Biochemist: The starting design is a 91-residue minibinder: SEEEYRRLKEEYMRVAREAMKYAKDEETRMELMFLLFILGRAGRGDEEIFREVIEAFRRMPEGDIDGFIEKLRLILAKMRRRQRERRRRNQ

Its target is small ubiquitin-related modifier 2 from Arabidopsis thaliana: MSATPEEDKKPDQGAHINLKVKGQDGNEVFFRIKRSTQLKKLMNAYCDRQSVDFNSIAFLFDGRRLRAEQTPDELEMEDGDEIDAMLHQTGGGAKNGLKLFCF

The predicted pose of the binder on its target:
């Protein structure tokens, strides 16, 4: 009879964290997800809510592009962390540059 | 002051426009534009971010846009770490 306590590896207060997704217009959408959940769920929910195609948005965390398979645990995200949602256009990047320089 | 912020933001925008000229392909161009846009949101009280970006560009080795992009990522990560520290204190 072995006594291997698994509970020692449950450090976080609850399995969920709150993440803020901030769009280019400054709009903020909040998501509550498990730290073990692939970020594709958050990305899909965001795109559905914004009525945009999934492939048209780049999601960034601390300046690096997120991949749908990654998890908050893998990236060591904390409650309240911010994800940036940026319009991703192939060909015609001049239009995005104009948005940046119009401010 | 408001005038100091405005002048610094204007110089930031000039640097951003100049930096975009160094992008050698569309992927680099998009990544650079995303980072500069995100950092460009800095408001009053965080305008030191503009100085850091401007200085990083001025110190950029000739044509090393990939190195500049990495410095932008480091600047953003530092800003976000400070935000996390503030959140922990506020609970």
């Amino acid at each position: 009879m072995s006594a291997t306590p698994e509970e020692d590896k449950k450090p976080d207060q609850g399995a969920h964290i709150n993440l803020k997704v901030k769009g280019q217009d400054g709009n903020e959408v909040f998501f509550r997800i498990k730290r073990s959940t692939q970020l594709k769920k958050l990305m899909n929910a965001y795109c559905d809510r914004q009525s945009v195609d999934f492939n048209s948005i780049a999601f960034l965390f601390d300046g690096r592009r997120l991949r749908a398979e990654q998890t908050p645990d893998e990236l060591e995200m904390e409650d309240g962390d911010e994800i940036d949602a940026m319009l991703h256009q192939t060909g015609g990047g001049a239009k995005n540059g104009l948005k940046l320089f119009c401010f | 002051s408001e005038e100091e912020y405005r002048r610094l933001k204007e110089e930031y925008m000039r640097v951003a426009r100049e930096a975009m000229k160094y992008a050698k392909d569309e992927e680099t161009r998009m990544e650079l534009m995303f980072l500069l846009f995100i950092l460009g949101r800095a408001g009053r009280g965080d305008e030191e971010i503009f100085r850091e970006v401007i200085e990083a560009f001025r110190r950029m080795p000739e044509g090393d846009i990939d190195g500049f992009i990495e410095k932008l990522r480091l600047i953003l990560a530092k800003m976000r770490r400070r935000q996390r520290e503030r959140r922990r204190r506020n609970q």

How does the binder sit?

Structural biologist: Every structure and outcome here is computed, and none is measured. Binder helix 2 lays Phe34, Phe37 and Ile38 across the target's strands, around Met86. Binder helix 4 runs along the neighboring loops, where its Arg80, Arg84, Arg87 and Arg88 meet an acidic patch formed by target Asp62, Glu78, Asp81, Glu82 and Asp84. This design is our first incumbent, the one to beat.

Biochemist: The first step changes binder methionine 33 to serine and phenylalanine 34 to valine. Can that variant out-bind the incumbent?

Structural biologist: No, it is predicted to fall far short. Phe34 covers target Ala58, Leu60, Met86 and Leu87, whereas Val34 meets Leu98 and Leu100 in the target's tail. Ser33 also touches the tail, where Met33 has no stable partner. Valine may be too short for the strand surface, though the paired replacements prevent assigning blame.

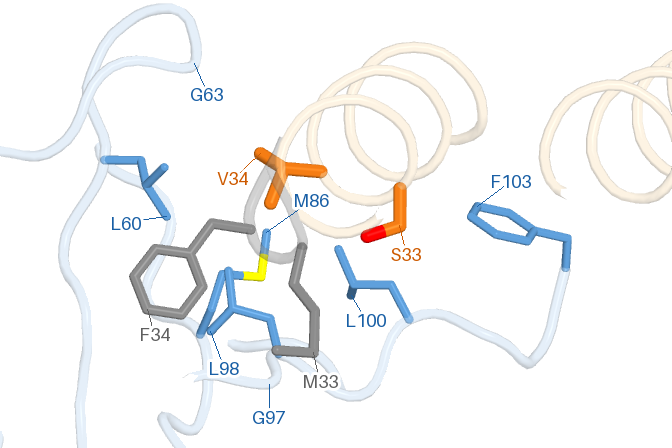
Phenylalanine 34 to valine and methionine 33 to serine, with old side chains gray, new ones orange, and target residues, including Leu60, Met86 and Leu100, blue. The close-ups each come from a single predicted structure, whose polar contacts are dashed; some don't hold up in repeat predictions, and the text doesn't count them.

Biochemist: Can methionine 33 to glutamine with arginine 73 to threonine be regarded as beneficial?

Structural biologist: No, the pair is predicted to be severely detrimental. Arg73, on helix 4, hydrogen-bonds to the backbone of target Gly63 and rests against Arg64. Threonine might not reach that far, but the variant cannot be placed reliably on the target, so there are no new contacts to interpret.

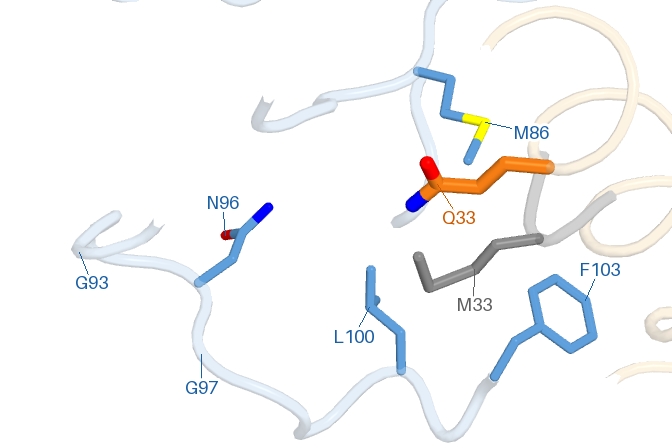
Methionine 33 to glutamine, with target Met86, Leu100 and Phe103.

Biochemist: If a variant changing lysine 9 to alanine and arginine 80 to lysine were built, would it beat the incumbent?

Structural biologist: Probably not; their predicted binding is even. Lys80 keeps the salt bridge to target Glu82 and the contact with Asp62, but loses the bridge to Asp84. Position 9, on helix 1, hardly engages the target either way. Retaining the positive charge at 80 may be enough.

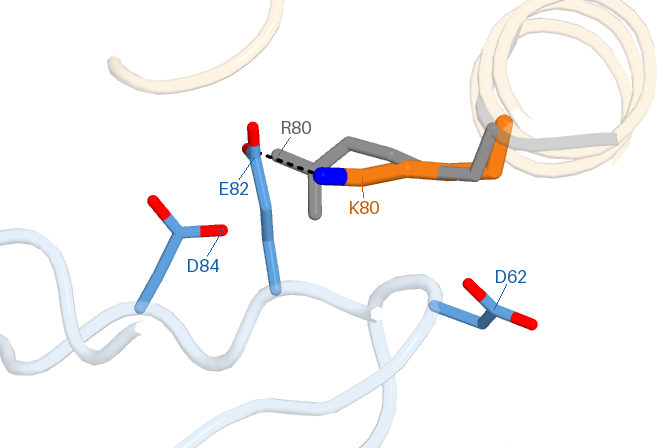
Arginine 80 to lysine, with target Asp62, Glu82 and Asp84.

Biochemist: Would methionine 13 to isoleucine and phenylalanine 37 to histidine make the binder better?

Structural biologist: Probably not; it looks unchanged in the predictions. Phe37 leans on target Gln24 and Met86. His37 keeps the Met86 contact and hydrogen-bonds to the backbones of target Gln24 and Cys102. On helix 1, Ile13 adds target Phe101 to the existing Phe103 contact. The new hydrogen bonds may merely repay the cost of taking a polar ring out of water.

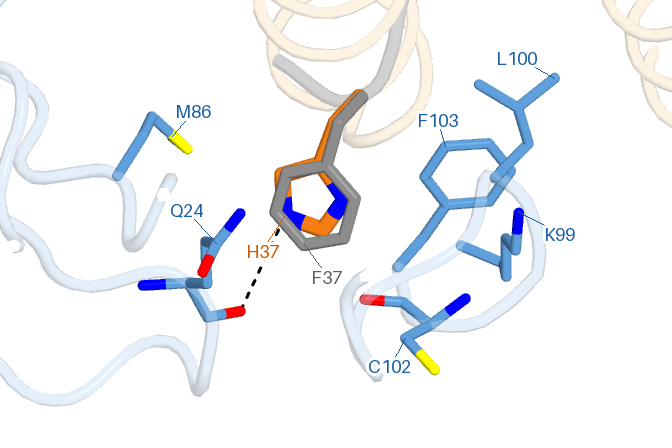
Phenylalanine 37 to histidine, with target Gln24, Met86 and Cys102.

Biochemist: Can a variant changing methionine 33 to serine and isoleucine 49 to valine out-bind the starting design?

Structural biologist: Yes, it is predicted to, and it becomes the incumbent. Ser33 only grazes target Leu100, and position 49, on helix 3, has no lasting target contact before or after. A salt bridge appears between binder Glu31 and target Arg65, but the contacts do not clearly explain the gain or which replacement supplies it. Both carry forward.

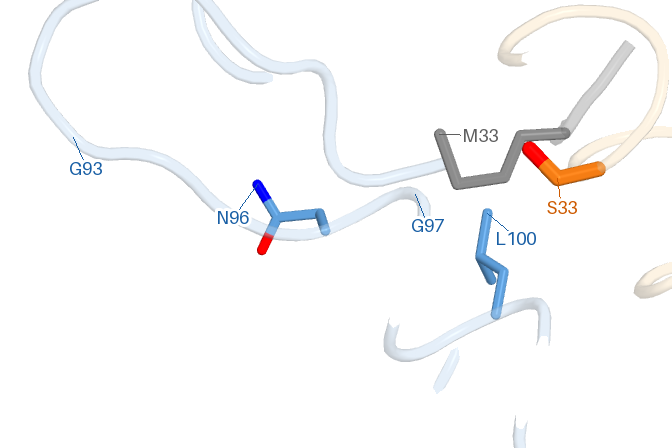
Methionine 33 to serine, with target Gly97 and Leu100.

Biochemist: Is glutamate 26 to proline beneficial for engaging the target?

Structural biologist: No, it is computed to be inconsequential. Glu26 has no regular partner, and Pro26 just brushes target Leu100. Proline is often tolerated at the start of a helix, which may apply here in helix 2. Binder Glu31 loses its salt bridge, suggesting that this bridge matters little.

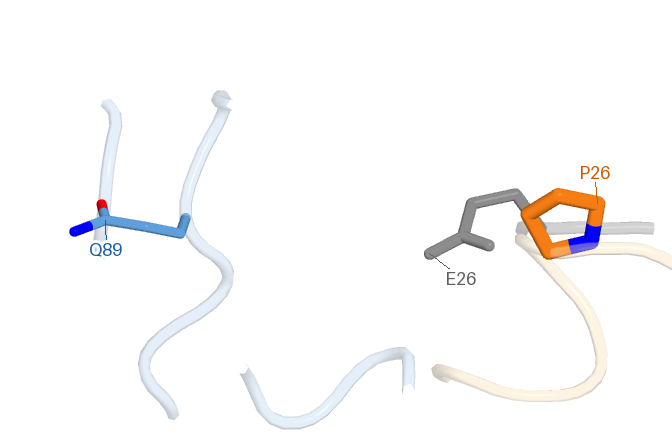
Glutamate 26 to proline, with target Gln89.

Biochemist: Suppose the next variant were built, with serine 33 to methionine and phenylalanine 34 to glutamine. Would it beat the incumbent?

Structural biologist: Probably not; they are expected to be even. Gln34 gives up much of the ring's packing, but keeps target Met86 and hydrogen-bonds to the backbone of Leu87. Met33 now lies against target Gly97, Leu100 and Phe101. The new contacts may offset the lost ones, or one replacement may mask the other. Neither is kept from this step.

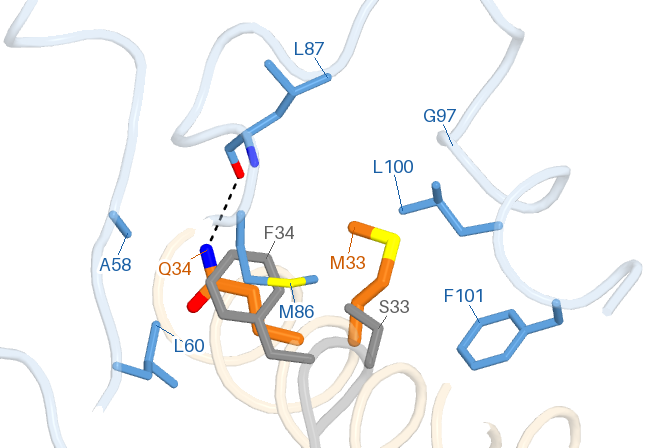
Phenylalanine 34 to glutamine and serine 33 to methionine, with target Met86, Leu87, Leu100 and Phe101.

Biochemist: Would phenylalanine 34 to methionine and isoleucine 38 to phenylalanine improve the binder?

Structural biologist: Probably not; predicted binding looks far worse. In the incumbent, Ile38 sits against target Asp84 and Met86, a helical turn from binder Phe34. A bulky ring at 38 might crowd the strands, but no dependable arrangement of the complex emerges, so that remains a guess.

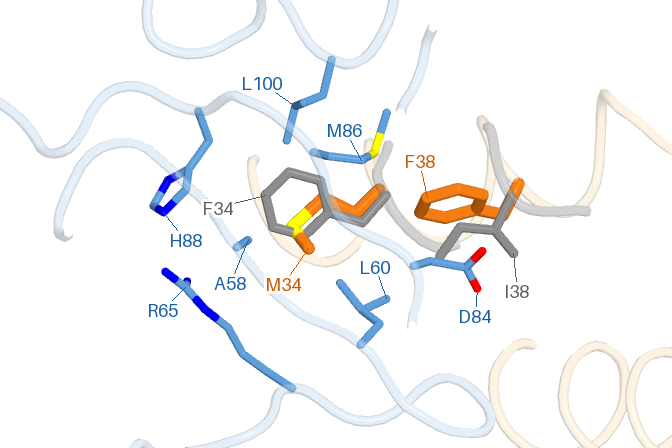
Phenylalanine 34 to methionine and isoleucine 38 to phenylalanine, with target Leu60, Asp84 and Met86.

Biochemist: Can the arginine 73 to glutamine variant out-bind the incumbent?

Structural biologist: Yes, by a slight predicted margin. Arg73 holds its positive charge close to target Arg64. Gln73 preserves the hydrogen bond to the target's Gly63 backbone and also bonds to Arg64 itself. Relief of repulsion plausibly helps, while the loss of binder Glu70's salt bridge to that same arginine may limit the gain. Gln73 joins the incumbent.

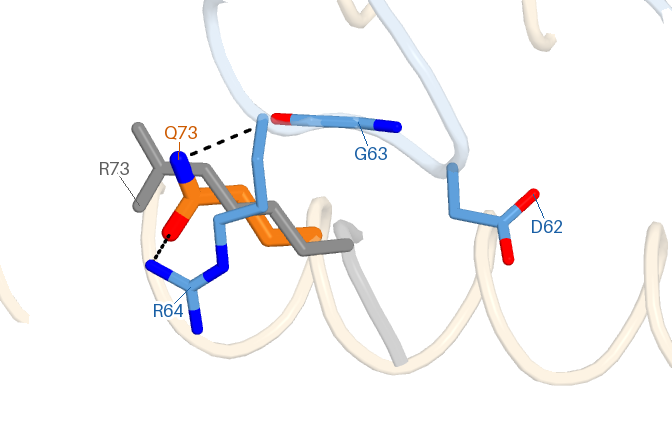
Arginine 73 to glutamine, with target Asp62, Gly63 and Arg64.

Biochemist: Can arginine 29 to methionine be considered beneficial?

Structural biologist: No, it makes no real difference to modelled binding. Arg29, early in helix 2, has no settled contact, and Met29 only skims target Gln89 and Asn96. The position seems too peripheral for this exchange to matter.

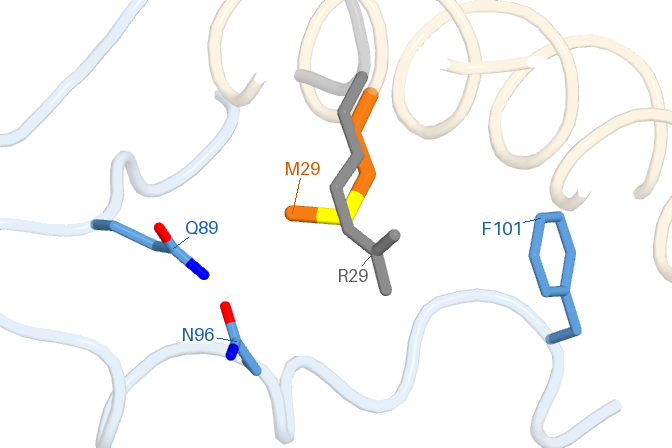
Arginine 29 to methionine, with target Gln89 and Asn96.

Biochemist: Assuming a variant changing aspartate 25 to glutamate and methionine 30 to glutamine were built, would it win?

Structural biologist: Probably not; it is expected to fall short. Position 25, in a binder loop, holds no persistent contact in either form. Met30 rests on target His88, whereas Gln30 hydrogen-bonds to the backbone of target Gln89. The binder shifts, and its Phe34 loses target Ala58 and Leu87. That disturbed packing may outweigh the new bond.

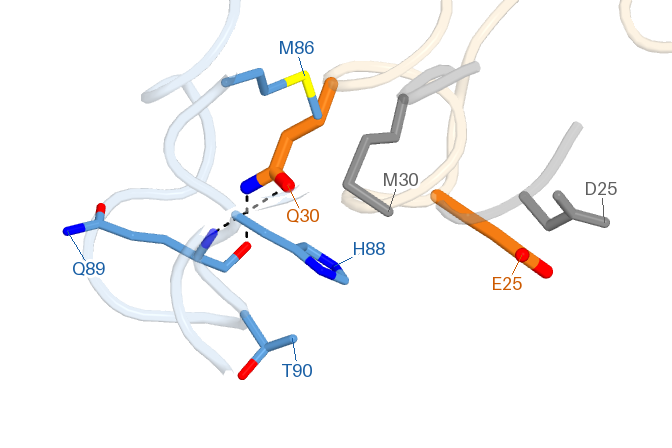
Methionine 30 to glutamine and aspartate 25 to glutamate, with target His88 and Gln89.

Biochemist: Would arginine 87 to lysine make the binder better?

Structural biologist: Probably not; the prediction looks worse. Arg87 hydrogen-bonds to the backbones of target Asp79 and Gly80 and forms a salt bridge with Asp81. Lys87 scarcely reaches Gly80, and binder Arg80 also loses its bridge to target Glu82. Charge alone seems insufficient here: arginine's broad guanidinium group can span acceptors that lysine's amine cannot.

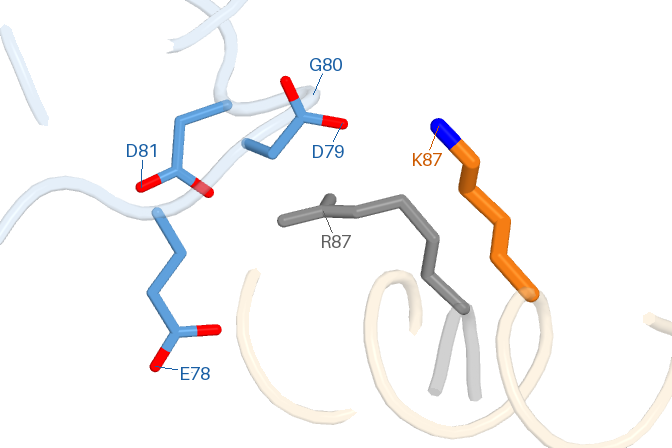
Arginine 87 to lysine, with target Asp79, Gly80 and Asp81.

Biochemist: Can the phenylalanine 34 to leucine variant out-bind the incumbent?

Structural biologist: No, its computed binding falls short. Phe34 spans target Ala58, Leu60, Met86, Leu87 and His88, of which leucine retains only Met86. Binder Gln73 also loses its hydrogen bond to target Gly63. Leucine apparently covers less surface and has no polar group to compensate.

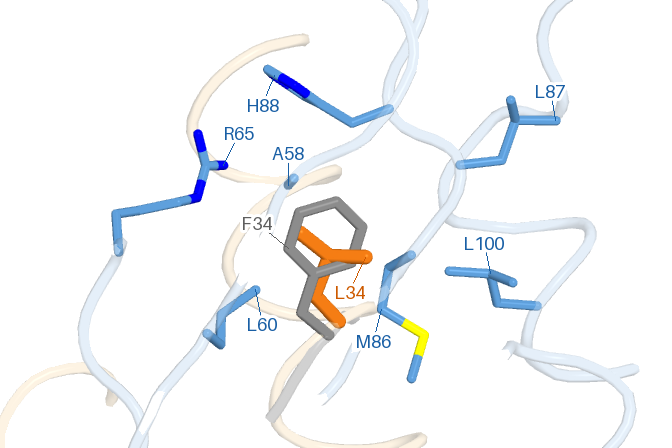
Phenylalanine 34 to leucine, with target Ala58, Leu60 and Met86.

Biochemist: Can phenylalanine 34 to glutamine with leucine 76 to isoleucine be regarded as beneficial?

Structural biologist: Yes, the pair is predicted to be beneficial, and both are kept. Gln34 again trades broad packing for contact with target Met86 and a hydrogen bond to the Leu87 backbone, which valine and leucine side chains cannot make. Ile76, on helix 4, touches target Asp62 and Gly63 just as Leu76 does, and binder Ile38 gains target Leu60. The backbone bond may help, but Gln34 only ties when paired with Met33, so neither replacement earns sole credit.

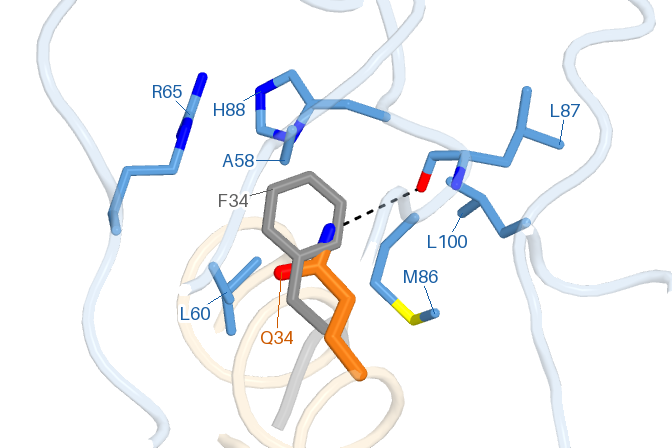
Phenylalanine 34 to glutamine, with target Leu60, Met86 and Leu87.

Biochemist: Which design is best overall?

Structural biologist: The one carrying Ser33, Gln34, Val49, Gln73 and Ile76, which is predicted to bind far better than the start, with a confidently modelled interface: SEEEYRRLKEEYMRVAREAMKYAKDEETRMELSQLLFILGRAGRGDEEVFREVIEAFRRMPEGDIDGFIEKLQLIIAKMRRRQRERRRRNQ

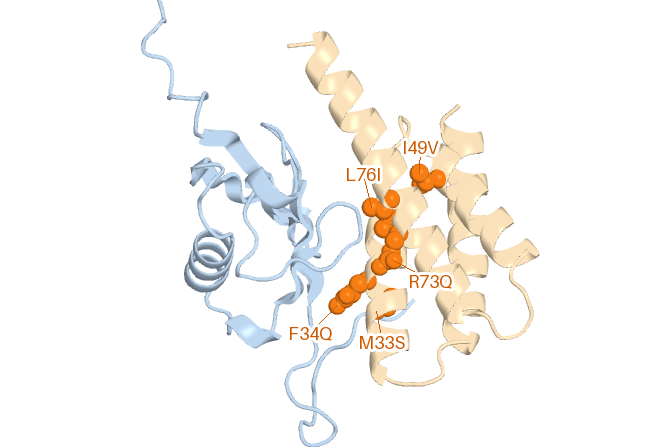
The final complex, with the target pale blue, the binder pale orange, and side chains that differ from the start as orange spheres.

Biochemist: What does this target want from a binder?

Structural biologist: The predictions favor a helix that covers the strands around target Met86, with hydrophobic side chains at binder positions 30 and 38 and a ring at 37, where histidine also seems tolerated. Position 34 suits either a broad aromatic ring or a glutamine that reaches the target's backbone. On helix 4, they favor a neutral hydrogen-bonding side chain at 73, beside target Arg64, and an aliphatic one at 76. Positive residues at 80, 84, 87 and 88 match the acidic patch, with arginine preferred at 87.

They argue against smaller aliphatic residues at 34 and lysine at 87. Glutamine at 30, phenylalanine at 38 and threonine at 73 are also suspect, although each appears only alongside another replacement. Extra contacts with the target's tail are a poor guide, since they also turn up in variants predicted to bind worse.